The surface of bacterial thioredoxin covered by this nanobody consists of a short stretch of helix and the loops around it. It offers a mixture of chemistry: a tryptophan and several aliphatic side chains lie alongside aspartates, glutamines and an arginine.

Target sequence: MSTVNVTDSSLEQVIQNNKLVLLDFWAPWCGPCRIIGPILEQLADELGSEVLVAKLNVDDNQLSAAKYRIQGIPTLKLFHNGKEVETFVGVQPLQTLKSAIKQYV

Starting nanobody sequence: EVQLVESGGGVVQPGGSLRLSCAASGSSISTYYLYWYRQAAGIERELIATINSSGKGAYVDSVKGRFTISRDNSENTMYLQMNSLRAEDTGLYYCAATDPAILGGPRYWGQGTLVTVSS

Co-folded model of the target and the binder:
């Protein structure tokens, strides 16, 4: 599995139509976002059958960034059955993300 | 720091048009994310349009197709062209800005310009 890009127009559908979504708010100018990117690819490879790992570029999708009141990037939000259940700010270790996801599978 | 001043509000009939301006001073806004919000009486301020540093605009559904956000970096100014105005568009319109490197949503706000759509 690989990460999925979402946009202002597709995000709500993706959140509502998937049981578990980990959403990465990122931007190309964000140095730490480049660190977490490979971690998210590895997470998608290992747990992609259990969680949809999605990425939203805030530079191109400012409506969603404003809707979720993103105050810093990278920010990860975990959605379970269409509802936001966890928020992670900054670079996160793979094991931290795996542990959080396993609570909802 | 950045100071923002809106202008161009007024009274207009339904179906009419207005163009709002947001003039920035203090610093260049050429790299900033820019926003238009509006606030009707008794309602929370709502985001209606955004424009990123490369000039790509985005709109909420209630204004899409009728409103156009734009920026002129040489004039340090942002605009909102509002066409096919409706009574529900009445409200106080705010421009806002943030430096993407800092984040946290809109950091700088204007004072607002009033738009009244009435027959």

On the target, the helix contributes Q62, L63, A65 and A66, while the loops contribute W29, V58, D59, D60 and the run from R69 to I73. Each step below makes one or more swaps in the binding loops (CDR1, CDR2 and CDR3) of the best design so far. All structures and changes in binding described here are computational predictions, not experimental observations.

## Step 1: L103I and G105I

With L103I and G105I in CDR3, predicted binding is improved. The starting nanobody cannot be placed reliably on thioredoxin, whereas this variant settles with I103 against the target's W29, V58 and I73, and I105 against its R69 and Q71. An isoleucine in place of glycine supplies a nonpolar surface that could suit the carbon portions of those long polar side chains, although the step does not separate the two swaps. Both are carried forward.

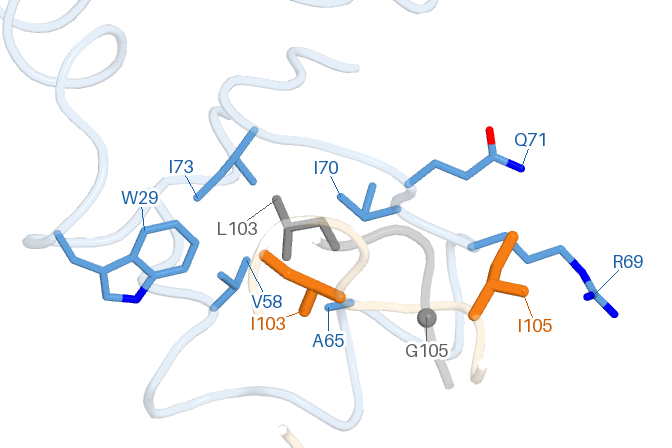
L103I and G105I, with old side chains in gray and new ones in orange, near target residues W29, V58, R69, Q71 and I73 in blue. These views use one predicted model apiece and draw its polar contacts as dashes; the text follows the consensus of the predictions, so the two can differ.

## Step 2: I102G

The CDR3 swap I102G is expected to enhance affinity greatly. Position 102 itself contributes little contact: the isoleucine grazes the target's Q71, and the glycine grazes I70. The gain appears next door, where the binder's I103 adds packing against target residues I70 and Q71 and a hydrogen bond from its backbone to Q62. Glycine is small and flexible, so it probably lets the loop seat its neighbor more closely. The swap is kept.

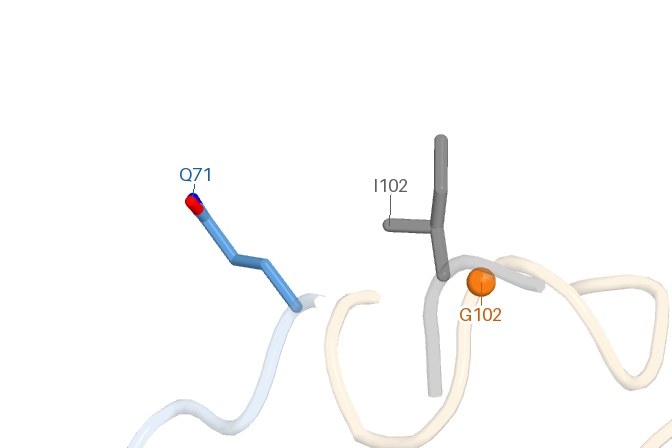
I102G beside the target's Q71.

## Step 3: Y33K

Predicted binding is weaker with Y33K in CDR1. The tyrosine lies against the target's D59 and Q62 and forms a hydrogen bond to D59. Lysine reaches the same residues and makes a salt bridge with D59, but the surrounding contacts shift. Despite some gains in CDR2, the binder loses hydrogen bonds from Y35 to target Q62 and from N52 to the backbone of target D59, and its P100 leaves target W29. A complementary charge apparently cannot replace the rigid ring, so Y33 stays.

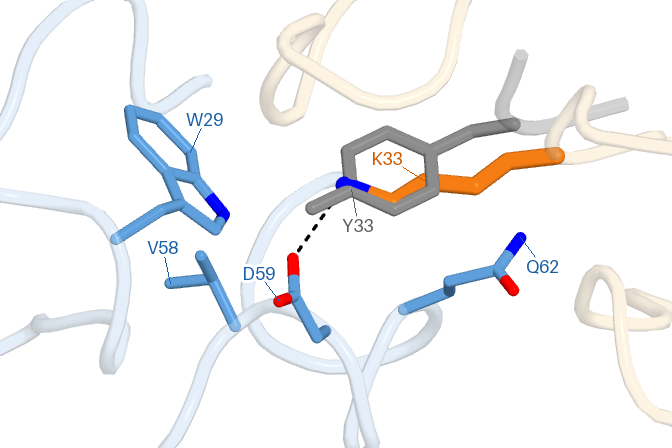
Y33K with target residues W29, V58, D59 and Q62.

## Step 4: I103P and I105Y

Together, I103P and I105Y reduce predicted binding. I103 spans the target's W29, V58 and I70 through I73, while proline reaches only V58 and I73. Proline also lacks a backbone NH, and the backbone hydrogen bond to target Q62 disappears. At position 105, tyrosine keeps contact with target R69 but loses Q71. Both swaps thin the packing of CDR3, so either could be responsible, and neither is kept.

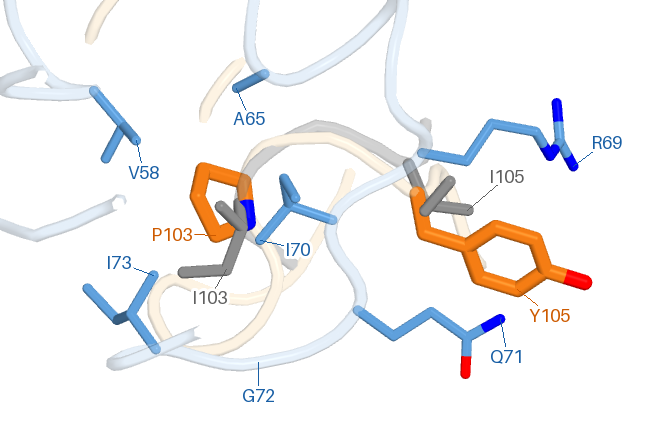
I103P and I105Y near target residues V58, R69, Q71 and I73.

## Step 5: A58G, I103L and I105G

Combining A58G in CDR2 with I103L and I105G in CDR3 makes predicted binding much weaker. G58 only brushes the target's L63, on which alanine rested. L103 still meets target residues W29, V58, Q71 and I73, but gives up I70, G72 and the backbone bond to Q62. G105 has no lasting contact at all. Uncovering the target's R69 and Q71 is a plausible cause of the decline, though it is not tested alone. All three swaps are discarded.

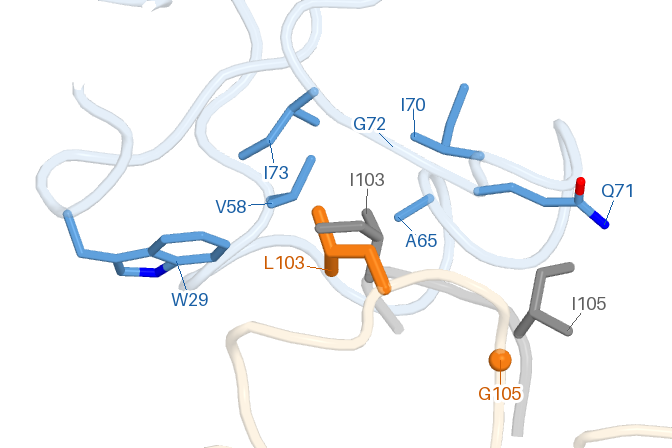
I103L and I105G with target residues W29, V58, I70, Q71 and I73.

## Step 6: A58G, P100I and R107F

After A58G and the CDR3 swaps P100I and R107F, predicted binding is essentially unchanged. Isoleucine at 100 leans on the target's W29 as proline does, and neither residue at 107 engages the target steadily. As position 58 withdraws from target L63, the binder's T50 moves against it. Target Q62 gains a bond from the backbone of binder N52 but loses those from Y35 and I103. Gains and losses may roughly cancel, and the best design so far stands.

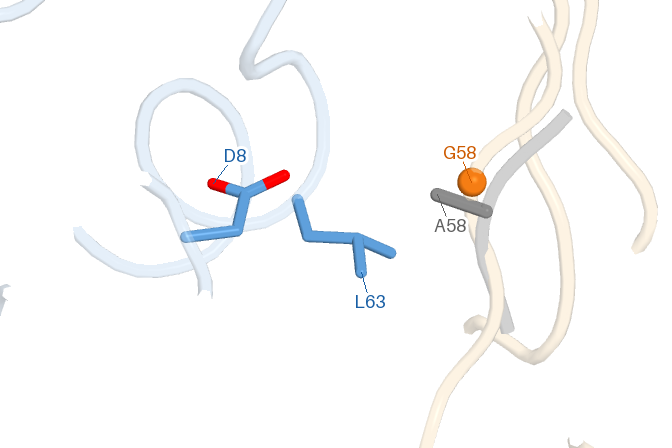
A58G near the target's D8 and L63.

## Step 7: A58G and A101S

Pairing A58G with A101S in CDR3 gives stronger predicted binding. Again G58 loosens its contact with the target's L63 while the binder's T50 takes it up. A101 lightly touches target W29 and Q71, and serine lightly touches only Q71. These small changes do not clearly explain the gain, particularly as the T50 contact also appears in steps that bring no improvement. The two swaps go forward together.

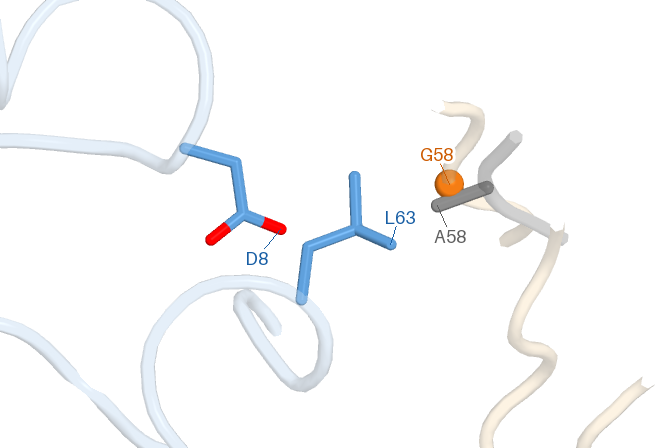
A58G with target residues D8 and L63.

## Step 8: P100R, I103L and R107Q

The CDR3 swaps P100R, I103L and R107Q are expected to enhance affinity. Arginine takes over the contact with the target's W29, a role that suits its long chain and flat guanidinium group. L103 covers target W29 and I70 through I73, losing V58 and the backbone bond to Q62, and Q107 makes no stable contact.

Meanwhile, target Q62 exchanges its hydrogen bond with the binder's Y35 for bonds to the backbone of L34, I51 and N52. A glutamine amide can both donate and accept hydrogen bonds, so this arrangement may anchor it well. No single swap can be credited, and all three are kept.

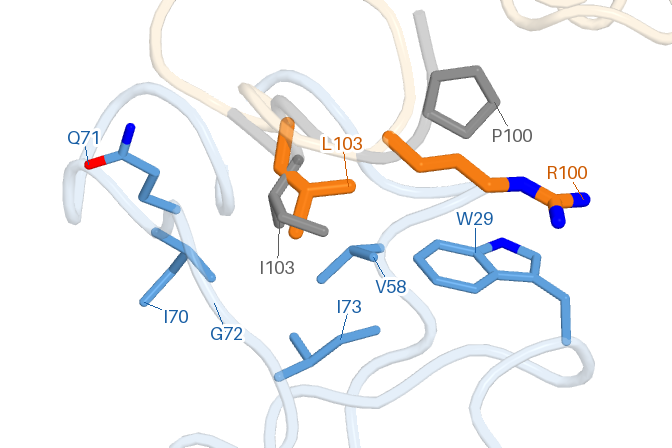
I103L and P100R near target residues W29, V58, I70, Q71 and I73.

## Step 9: Y33N and N52Y

Predicted binding is sharply reduced by Y33N in CDR1 with N52Y in CDR2. In the best design so far, Y33 hydrogen-bonds to the target's W29 and D59, while N52 bonds to target D60, the backbone of D59 and, through its own backbone, Q62. The variant has no reliable placement, so its contacts cannot be read. Shrinking one residue and enlarging the other probably disrupts this polar network. The pair is dropped.

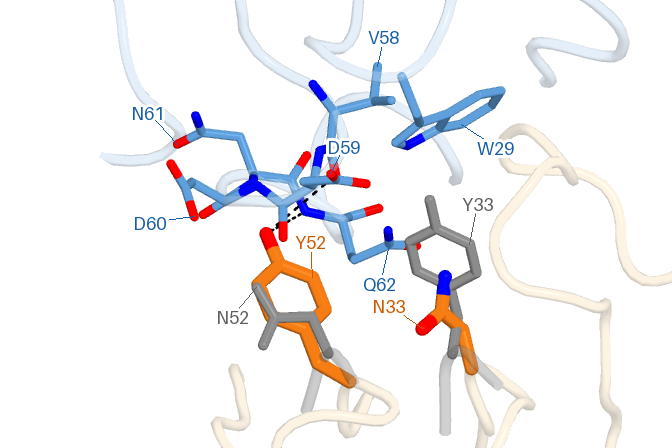
N52Y and Y33N with target residues W29, D59, D60 and Q62.

## Step 10: N52L, G104M and I105S

With N52L in CDR2 and G104M and I105S in CDR3, predicted binding is far weaker, and the bound arrangement becomes uncertain. The old contacts suggest several causes. Leucine cannot form the side-chain hydrogen bonds of N52. Methionine adds bulk where G104 bonds backbone to backbone with the target's I70, and serine offers less surface than I105 to target R69 and Q71. None of the swaps is retained.

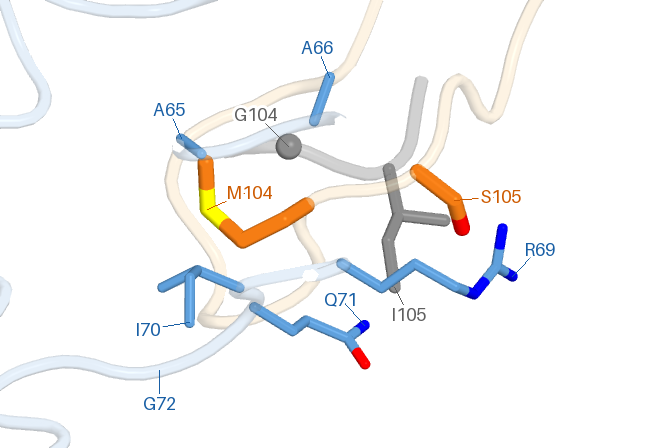
G104M and I105S, overlaid on the earlier design's pose, near target residues A65, A66, R69, I70 and Q71.

## Step 11: Y59G and G104S

Y59G in CDR2 and G104S in CDR3 are expected to reduce affinity substantially. Binder position 59 only skims the target's L63, before and after. Serine at 104 presses on target A65 and A66 and bonds to the backbone of A65 and I70, replacing the main-chain pairing of glycine. Target Q62 loses its bonds to the binder's backbone and returns to Y35. Even a small side chain at 104 may therefore displace the nanobody, although removing Y59 could also unsettle its fold. Both swaps are rejected.

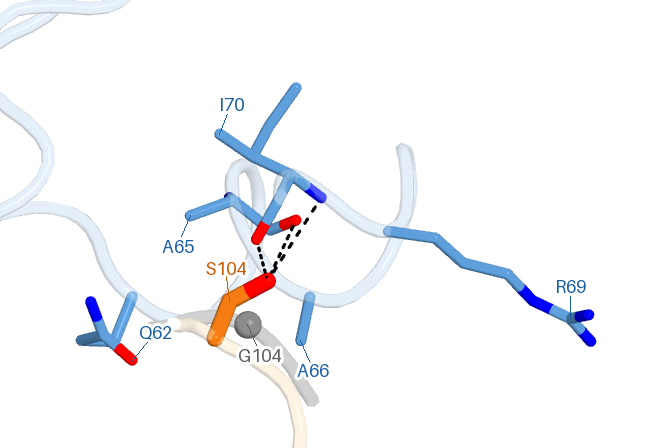
G104S among target residues Q62, A65, A66, R69 and I70.

## Step 12: T50H, N52L and R100Y

A large drop in predicted binding follows T50H and N52L in CDR2 with R100Y in CDR3. No dependable complex emerges. Beforehand, T50 fits against the target's Q62 and L63, where histidine may be too large, and R100 rests on target W29. As in step 10, leucine removes the polar side chain facing target D59 and D60, but its effect is again mixed with others. The design stays as it was.

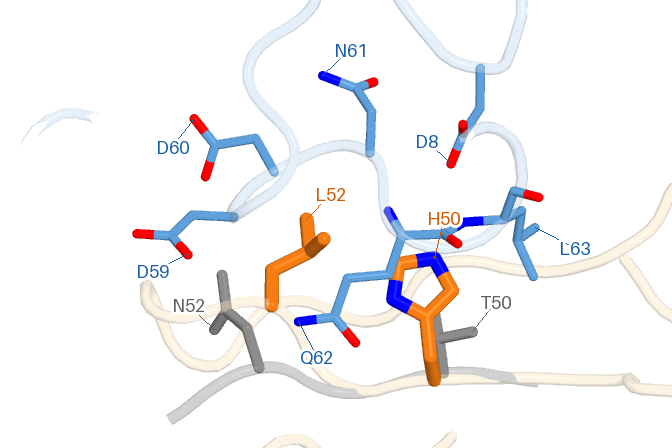
N52L and T50H near target residues D59, D60, Q62 and L63.

## Step 13: L103P and I105G

L103P and I105G in CDR3 weaken predicted binding. Proline meets only the target's V58 and I70, abandoning the contacts of leucine with W29, Q71, G72 and I73. Glycine leaves target R69 and Q71 and just grazes A66. Farther away, the binder's L34 and I51 lose their bonds to target Q62, and N52 its bond to D60, which suggests that CDR3 packing helps hold the other loops in place. Neither swap is adopted.

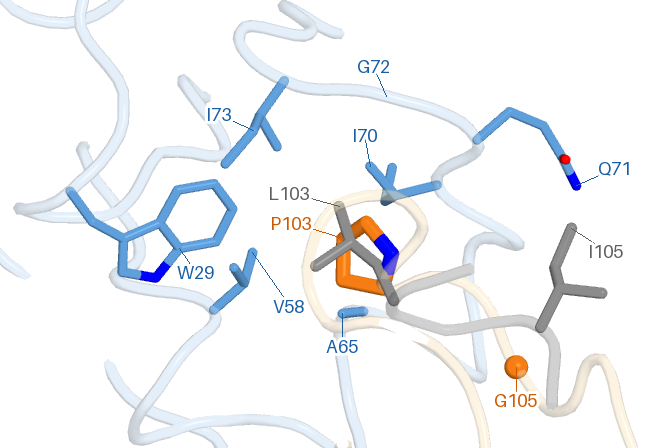
L103P and I105G with target residues W29, V58, I70, Q71 and I73.

## Step 14: I51T

I51T in CDR2 leaves predicted binding about the same. This residue reaches the target's Q62 through a backbone hydrogen bond, which threonine preserves. That probably explains why a change of side chain matters so little. With no clear gain, I51 remains.

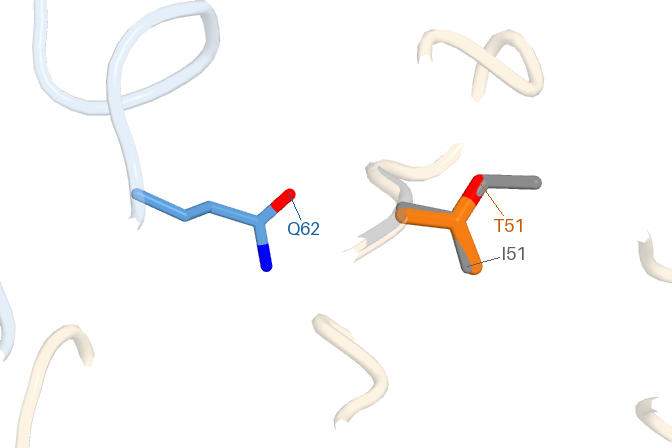
I51T beside the target's Q62.

## Step 15: L34Q, Y35W and Y59W

When L34Q and Y35W in CDR1 accompany Y59W in CDR2, predicted binding is greatly reduced. The tryptophans make only glancing contacts, W35 with the target's Q62 and A66 and W59 with its L63. The backbone bonds from binder positions 34, 51 and 52 to target Q62 all vanish, as does the packing of K56 on target D60. Polarity at 34 or added bulk nearby may distort the site that receives Q62. The swaps are set aside.

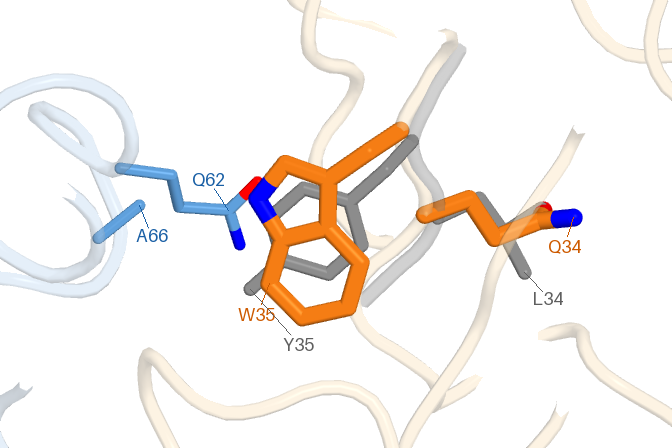
Y35W and L34Q near the target's Q62 and A66.

## Step 16: N52H

On its own, N52H in CDR2 is expected to reduce affinity. Histidine keeps the hydrogen bonds to the target's D60 and the backbone of D59, and adds packing on D60. However, the backbone bonds from binder positions 52 and 34 to target Q62 are lost, along with the contact of K56 with target D60. The ring seems to supply suitable chemistry in too large a shape, and N52 is retained.

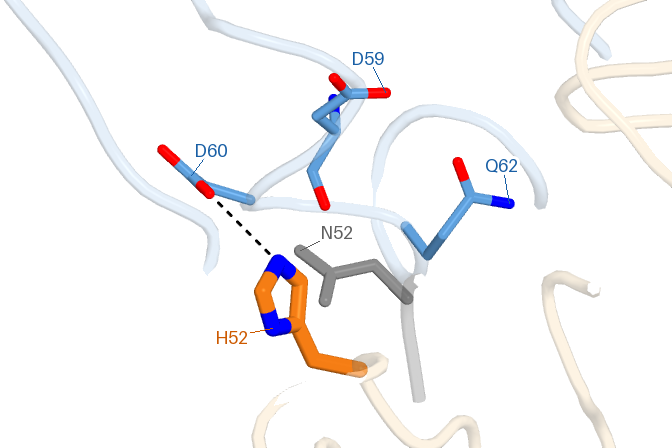
N52H with target residues D59, D60 and Q62.

## The resulting design and what the target favors

The best design overall comes from step 8. It differs from the start by A58G, P100R, A101S, I102G, G105I and R107Q, with position 103 back at leucine. Its predicted binding is far stronger than that of the starting nanobody, and its interface is modeled with confidence.

Final sequence: EVQLVESGGGVVQPGGSLRLSCAASGSSISTYYLYWYRQAAGIERELIATINSSGKGGYVDSVKGRFTISRDNSENTMYLQMNSLRAEDTGLYYCAATDRSGLGIPQYWGQGTLVTVSS

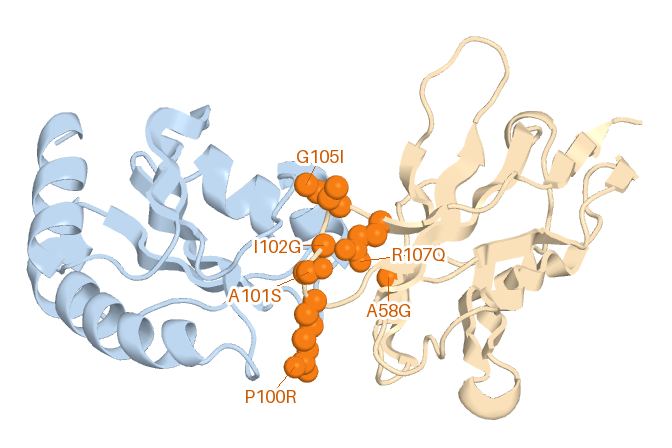
The final complex, with thioredoxin in pale blue, the nanobody in pale orange and side chains that differ from the start as orange spheres.

The predictions favor a CDR3 that lays aliphatic side chains across the target's loops: leucine or isoleucine at 103 against W29 and I70 through I73, and isoleucine at 105 against R69 and Q71. Glycine is favored at binder position 102, and probably at 104, where the two backbones meet. Position 100 can reach target W29 with proline, isoleucine or arginine, while 107 makes no steady contact.

Around the target's D59, D60 and Q62, the predictions favor a close polar fit. The binder supplies tyrosine at 33, a compact asparagine at 52 and the backbone of 34, 51 and 52 to receive Q62. Its L47 and T50 cover target L63, and K56 lies on target D60. The changes to avoid are lysine at 33 and larger residues at 52 and, on the less direct evidence of combined swaps, proline at 103, a side chain at 104, a small residue at 105, and substitutions that disturb the binder's backbone around target Q62.